A tryptophan sits on a loop of the ribosomal protein bS18-alanine N-acetyltransferase from Rubrobacter, in a site that also takes in strands, helices and several charged side chains. Here a nanobody aimed at that site is altered one residue at a time. All structures and outcomes come from computation, and none has been measured in an experiment.

The target sequence: MGEGGAPVLRPMQRSDLDAVMEIERVSFETPWSRWSYAAELKSPFSTYLVLELEGRLAGYIGAKRIADELHIMTVAVRPDCRRQGWARRLLRAVLEANPGVVRVHLEVRRGNYPARRLYESLGFEPVGVRPRYYEGREDAILMSLNL

The starting nanobody: DVQLVESGGGLVQAGGSLRLSCAASGFTFSYDFMYWGRQAPGKGREWVSGISGYSGRTAYASSVKGRFTISRDNAKNTLYLQMNNLKPEDTALYYCVKEGFAGGSGDTVGHAKMYWGQGTQVTVSS

Structure prediction before any mutation:
Amino acid sequence: MGEGGAPVLRPMQRSDLDAVMEIERVSFETPWSRWSYAAELKSPFSTYLVLELEGRLAGYIGAKRIADELHIMTVAVRPDCRRQGWARRLLRAVLEANPGVVRVHLEVRRGNYPARRLYESLGFEPVGVRPRYYEGREDAILMSLNL
Amino acid sequence: DVQLVESGGGLVQAGGSLRLSCAASGFTFSYDFMYWGRQAPGKGREWVSGISGYSGRTAYASSVKGRFTISRDNAKNTLYLQMNNLKPEDTALYYCVKEGFAGGSGDTVGHAKMYWGQGTQVTVSS
């Protein structure tokens, strides 16, 4: 089984949105609309990156920045590409695209232990709990990374 | 339940000022990034300004920088937008926005859920 060319990390473009929506729909219980992503691409506060493997979109990350604080908005990897370290690559890439950030925030479902372990391995620490944050029934763990 | 209720909109002549308020409830306001967004007739939504939670850092779209000031009062769970030197192109429905995460599974990590209020209309006459 042959591998394609090297992975490509680049800014998300409007032409990526059909592929983004395919991944979005299978990754999240309450997916964003295509319109929401289009709006994010126009925002001066946002950094949205895509990962391509063999010319095909394999994942994406989005973040918003206010001064020296960054909030990770979304990270997703296409199901057949998961558990290969790509989410970590995307997280590192968005941090590299935002030099001068001193604090990074995110929320994660209490029961999403793989994502929690990934964030902990990158230095994120739990700093709070938002009760019933997801769908009114599952807590969110608020995590922060100080840089 | 998250609730965001905007107020303070109205009709104002160019050069005038308005102060928008957003009463927030149903979450821990002091920790959240909060934003003002707007939608002009026939246009898509655009981001206007943002303010971080604990540290209170602010950022602005270039079209409003120097004229608009975002602020928050964490004791009153209220977000504000002071709009000075208003222009006809500022005419829009203005929204208070809170972002949070929708969770995924496996290697899929957090995903923000956007909470938008119903909006308050600002109309700037020339």
């Amino acid at each position: 089984m042959g591998e394609g060319g090297a992975p490509v990390l680049r800014p998300m473009q409007r032409s990526d949105l059909d592929a983004v929506m395919e991944i979005e729909r299978v990754s999240f219980e309450t997916p964003w609309s295509r319109w929401s992503y289009a709006a994010e691409l126009k925002s001066p506060f946002s950094t949205y990156l895509v990962l391509e493997l063999e010319g095909r979109l394999a994942g994406y990350i989005g973040a918003k920045r206010i001064a020296d604080e960054l909030h990770i908005m979304t990270v997703a990897v296409r199901p057949d590409c998961r558990r290969q370290g790509w989410a970590r690559r995307l997280l590192r890439a968005v941090l590299e695209a935002n030099p001068g950030v001193v604090r990074v925030h995110l929320e994660v479902r209490r029961g999403n232990y793989p994502a929690r372990r990934l964030y902990e391995s990158l230095g994120f620490e739990p700093v709070g709990v938002r009760p019933r944050y997801y769908e009114g029934r599952e807590d969110a763990i608020l995590m922060s990374l100080n840089l | 339940d998250v609730q965001l209720v905007e107020s303070g909109g109205g009709l104002v002549q160019a050069g005038g000022s308005l102060r928008l308020s957003c009463a927030a409830s149903g979450f821990t306001f002091s920790y959240d990034f909060m934003y003002w967004g707007r939608q002009a007739p026939g246009k898509g939504r655009e981001w206007v300004s943002g303010i971080s939670g604990y540290s209170g850092r602010t950022a602005y779209a270039s079209s409003v920088k120097g004229r608009f000031t975002i602020s928050r009062d964490n004791a009153k769970n209220t977000l504000y937008l002071q709009m000075n030197n208003l222009k006809p192109e500022d005419t829009a429905l203005y929204y208070c926005v809170k972002e949070g995460f929708a969770g995924g599974s496996g290697d899929t990590v957090g995903h923000a859920k956007m909470y938008w209020g119903q909006g308050t209309q600002v109309t700037v006459s020339s």

Residues are numbered sequentially along each chain, with no antibody numbering scheme. Each mutant is compared with the reference, meaning the best design so far.

## Position 101

Problem: What happens when CDR3 changes from F to G at position 101?

Solution: Predicted binding is about the same, and the reference stays. The ring lies against the target's H71, I72, M73, L106, E107 and Y134, whereas glycine keeps only a backbone hydrogen bond to target Y133. The contacts do not explain why so much packing is dispensable.

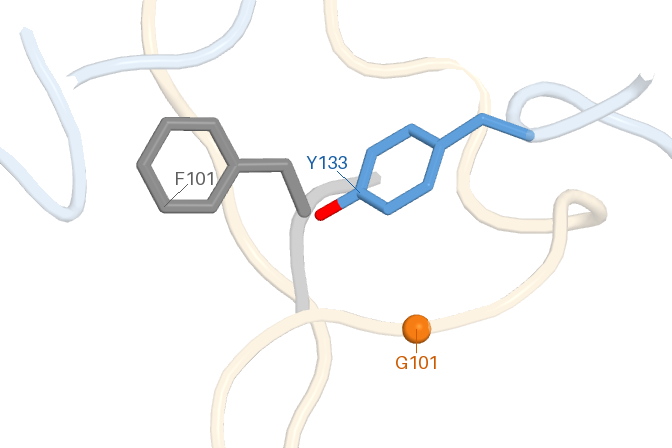
F to G at position 101 near target Y133, with the old binder laid onto the new pose, the old side chain gray, the new residue orange and the target blue. Throughout, dashed lines are the polar contacts of just the one model drawn; the text counts only contacts that most of the models share.

## Position 104

Problem: How does G to H at position 104, also in CDR3, fare?

Solution: It comes out level in the prediction and is not kept. Histidine retains the backbone hydrogen bond to target N112, touches target S27 and F28, and hydrogen bonds to the S27 backbone. The binder's T108 loses its own contact with S27, so the gain may be partly an exchange.

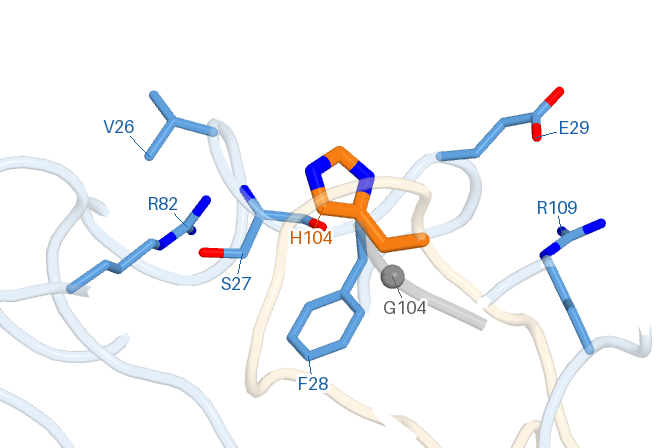
G to H at position 104, with target S27, F28, R82 and R109.

## Position 102

Problem: Does removing a methyl group matter, with A to G at position 102?

Solution: By the model, binding is essentially unchanged, so alanine stays. This CDR3 residue only grazes target F28, T30 and Y134, and glycine likewise just brushes target Y133 and Y134. The methyl group probably has little to contribute.

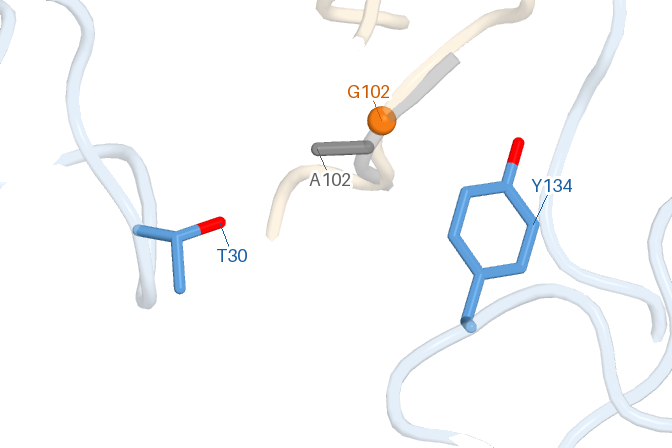
A to G at position 102, with target T30 and Y134.

## Position 114

Problem: What comes of M to Y at position 114, late in CDR3?

Solution: The change is predicted to improve binding, and this mutant becomes the reference. Methionine touches only target W32. Tyrosine keeps that contact, reaches target E40, K64 and M73, and hydrogen bonds to E40 and K64. It seems to suit this mixed patch by offering a ring to the nonpolar residues and a hydroxyl to the charged ones.

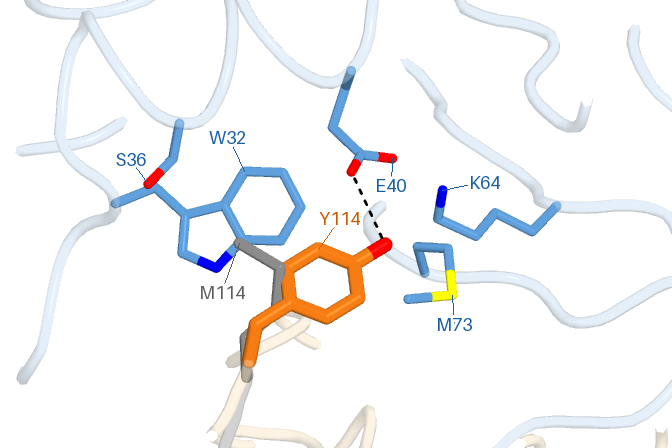
M to Y at position 114, with target W32, E40, K64 and M73.

## Position 50

Problem: In CDR2, what is the effect of G to F at position 50?

Solution: Predicted binding is weaker, and glycine stays. The ring turns a glancing contact with target I66 into real packing, but CDR1 pays for it: binder Y31, F33 and Y35 lose contact with target L142, E69 and F45, respectively. The bulk may displace its neighbours, outweighing a new salt bridge from binder R57 to target E69.

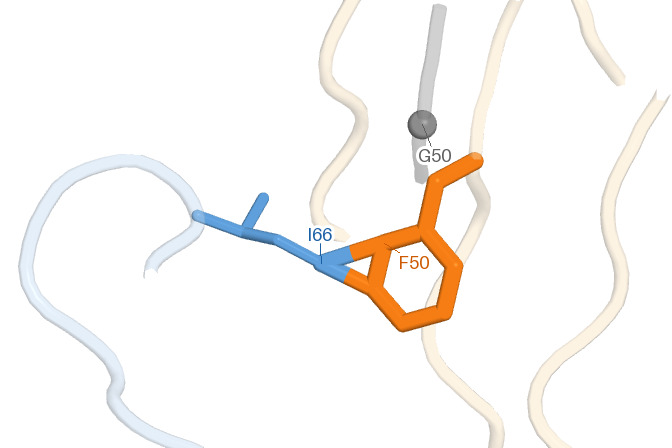
G to F at position 50, with target I66.

## Position 33

Problem: How does the interface respond to F to W at position 33, in CDR1?

Solution: This mutant comes out ahead in the prediction and is the new reference. Tryptophan keeps phenylalanine's contacts with target I66, E69, H71 and H105 and adds L70. The binder's Y31 also gains a backbone hydrogen bond to target R130. The broader ring probably covers this strand surface more fully.

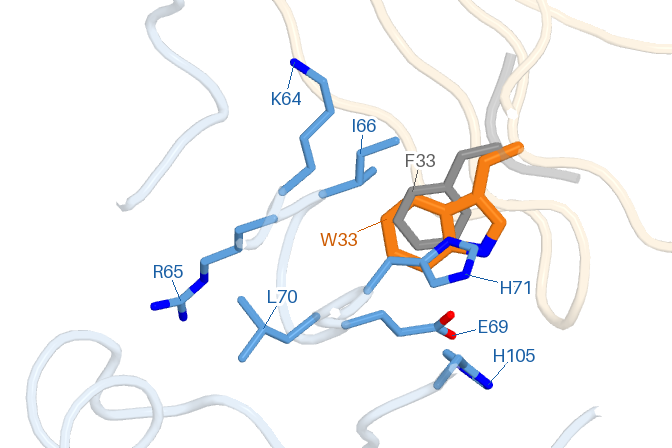
F to W at position 33, with target I66, E69, L70, H71 and H105.

## Position 104 again

Problem: What does a negative charge do, with G to D at position 104?

Solution: The mutant is less likely to bind, by the model, and is dropped. Where glycine makes only light contact, aspartate forms a salt bridge with target R109 and a hydrogen bond to target N112. However, backbone hydrogen bonds from binder G106 to N112 and from binder Y31 to target R130 disappear. Since histidine is tolerated here, the cost may lie in accommodating a charge more than in losing glycine.

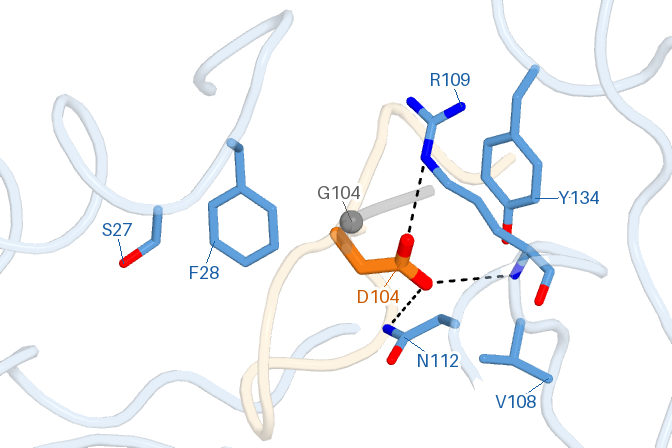
G to D at position 104, with target F28, R109 and N112.

## Position 110

Problem: What follows from G to L at position 110, in CDR3?

Solution: Predicted binding holds steady, and the reference is unchanged. Leucine keeps glycine's backbone hydrogen bond to target T74, pairs with the backbone of target V75, and rests against target I72, M73 and E107. There appears to be room for it, though the extra packing brings no clear benefit.

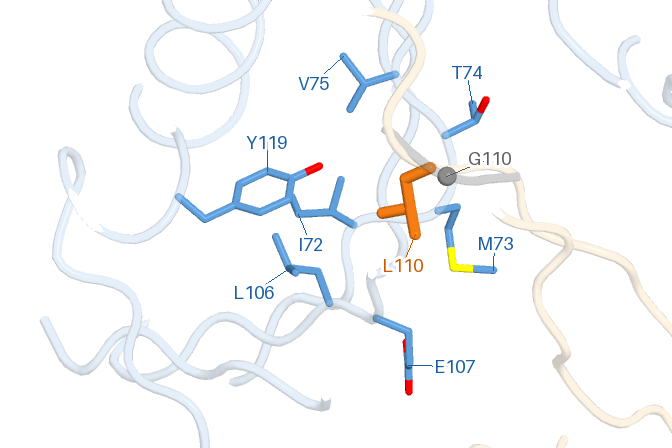
G to L at position 110, with target I72, M73, T74, V75 and E107.

## Proline at 110

Problem: How does a stiffer backbone fare, with G to P at position 110?

Solution: It ties with the reference in the prediction and is not adopted. Proline, which has no amide hydrogen, gives up the bond to target T74 and leans on target E107 instead. The new contact may offset the lost one.

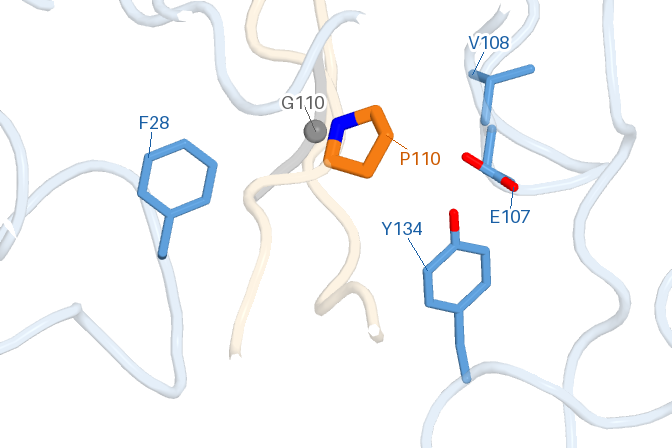
G to P at position 110, with target F28, E107, V108 and Y134.

## Alanine at 110

Problem: And what about G to A at position 110?

Solution: The model finds it about as likely to bind, so glycine remains. The backbone hydrogen bond to target T74 gives way to one with target V75. With leucine, proline and alanine all tolerated, side chain identity seems to matter little here.

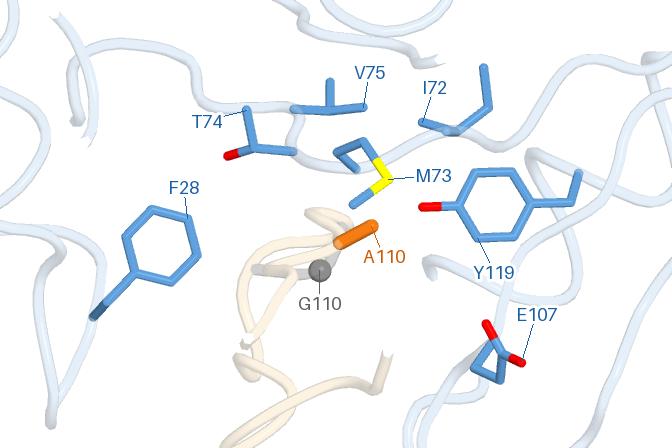
G to A at position 110, with target M73, T74 and V75.

## Position 32

Problem: Back in CDR1, what is the result of D to Y at position 32?

Solution: The change is predicted to impair binding and is discarded. Aspartate forms a salt bridge with target R130, which tyrosine trades for packing against target Y133. Binder Y35 also loses touch with target I66. The charge pair is probably worth more than the aromatic contact.

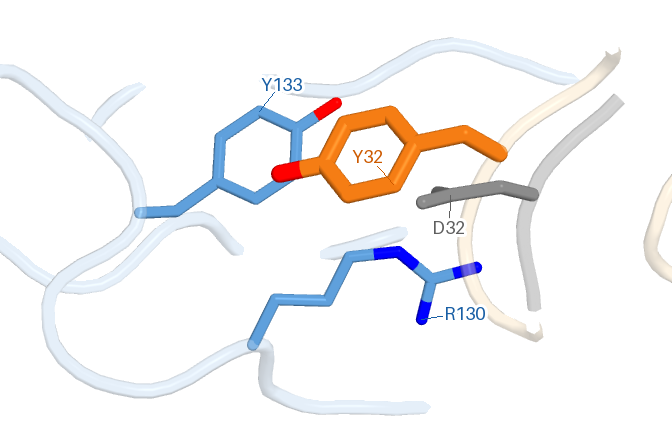
D to Y at position 32, with target R130 and Y133.

## Position 57

Problem: Where does R to W at position 57, in CDR2, leave the design?

Solution: It comes out far behind in the prediction, so arginine stays. Both side chains lie against target A67 and E69, but only arginine makes a salt bridge with target D68. Binder Y35, W47 and H111 also lose contacts. Removing a positive charge beside the acidic D68 and E69 is the likeliest main cause.

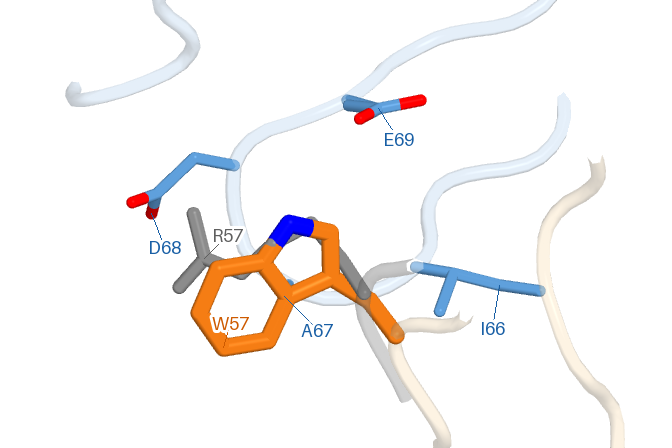
R to W at position 57, with target A67, D68 and E69.

## Position 59

Problem: What does an added hydroxyl do, with A to S at position 59?

Solution: Predicted binding is weaker, and the reference stands. In CDR2, alanine and serine both touch target F45 and I66, so the contacts alone do not explain the result. One possibility is that the hydroxyl sheds water against these nonpolar residues without finding a hydrogen bond partner.

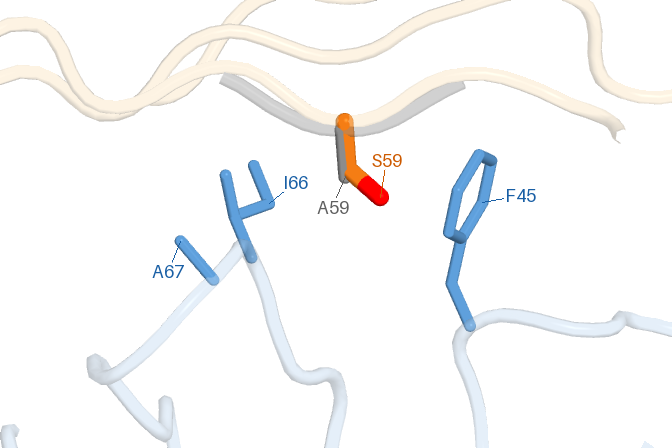
A to S at position 59, with target F45, I66 and A67.

## Position 52

Problem: How does S to T at position 52, also in CDR2, compare?

Solution: This mutant is more likely to bind, by the model, and takes over as the reference. Serine hydrogen bonds to target E69, while threonine instead packs against target I66 and E69. The added methyl group probably gives a closer fit, enough to outweigh losing that bond and the one from binder Y31 to target R130.

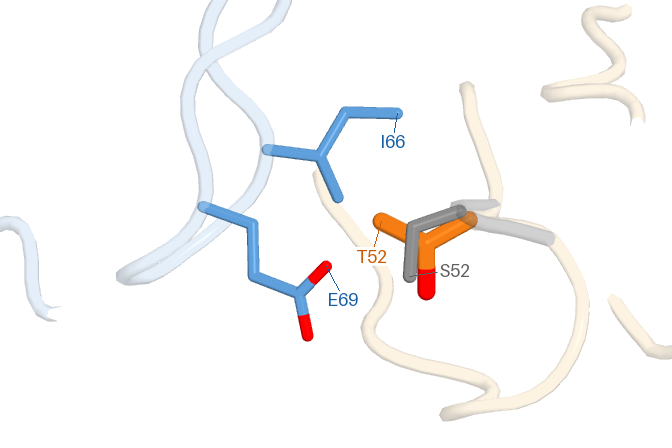
S to T at position 52, with target I66 and E69.

## Position 51

Problem: Next door, what happens with I to Y at position 51?

Solution: The mutant falls behind in the prediction and is set aside. Either residue only skims target I66, but with tyrosine the binder's T52 loses its contact with target E69. The effect is probably indirect, through a shift in CDR2.

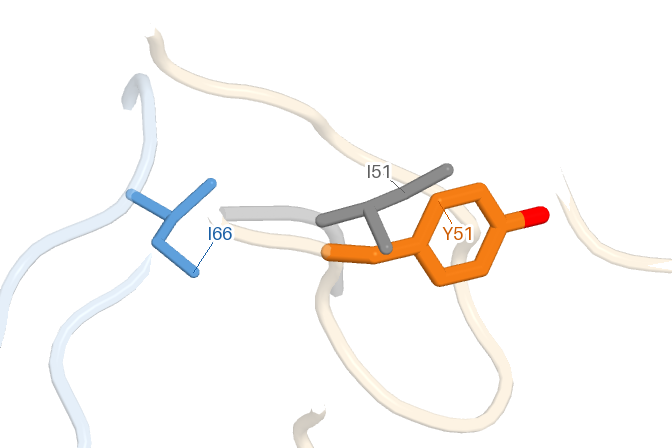
I to Y at position 51, with target I66.

## Position 35

Problem: What does Y to L at position 35 do in CDR1?

Solution: Predicted binding is much the same, and tyrosine stays. Leucine still touches target F45 and K64 but no longer reaches I66. The smaller nonpolar side chain appears to supply enough packing.

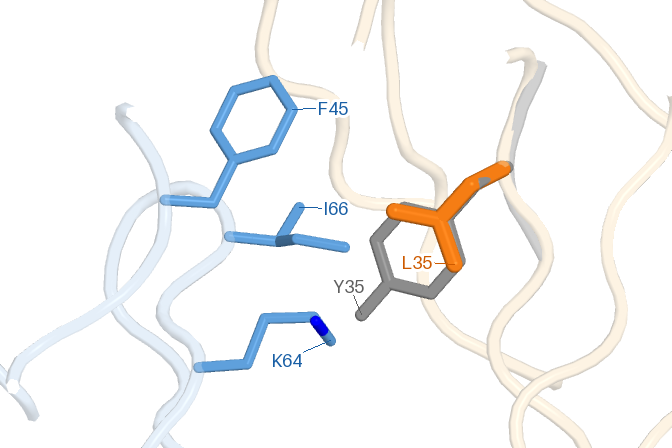
Y to L at position 35, with target F45, K64 and I66.

## The resulting design

The best design carries M to Y at position 114, F to W at position 33 and S to T at position 52. It comes out far ahead of the start in the prediction, and its interface is modelled with confidence.

Its sequence: DVQLVESGGGLVQAGGSLRLSCAASGFTFSYDWMYWGRQAPGKGREWVSGITGYSGRTAYASSVKGRFTISRDNAKNTLYLQMNNLKPEDTALYYCVKEGFAGGSGDTVGHAKYYWGQGTQVTVSS

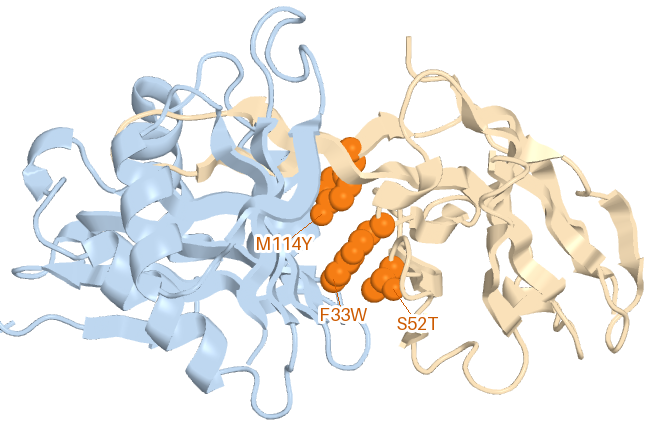
The whole final complex, with the target pale blue, the binder pale orange and the side chains that differ from the start as orange spheres.

## What this target wants

The predictions favor fuller packing at a few positions that already face the target. Binder position 114 suits an aromatic ring with a polar tip, spanning target W32, M73, E40 and K64. Around target I66, they favor a broad ring at binder position 33, threonine at 52 and a small nonpolar residue at 59, with tyrosine or leucine at 35. They also favor keeping the charge pairs, binder D32 with target R130 and especially binder R57 with target D68.

CDR3 lies along target M73 to V75, held by backbone hydrogen bonds from binder residues 109, 110 and 112. Added contacts at binder positions 104 and 110 bring no predicted gain, and the side chains at 101 and 102 can each be removed at little predicted cost. The changes to avoid, by the model, are large rings at 50 and 51, aspartate at 104, serine at 59, and trading either charge pair for an aromatic residue.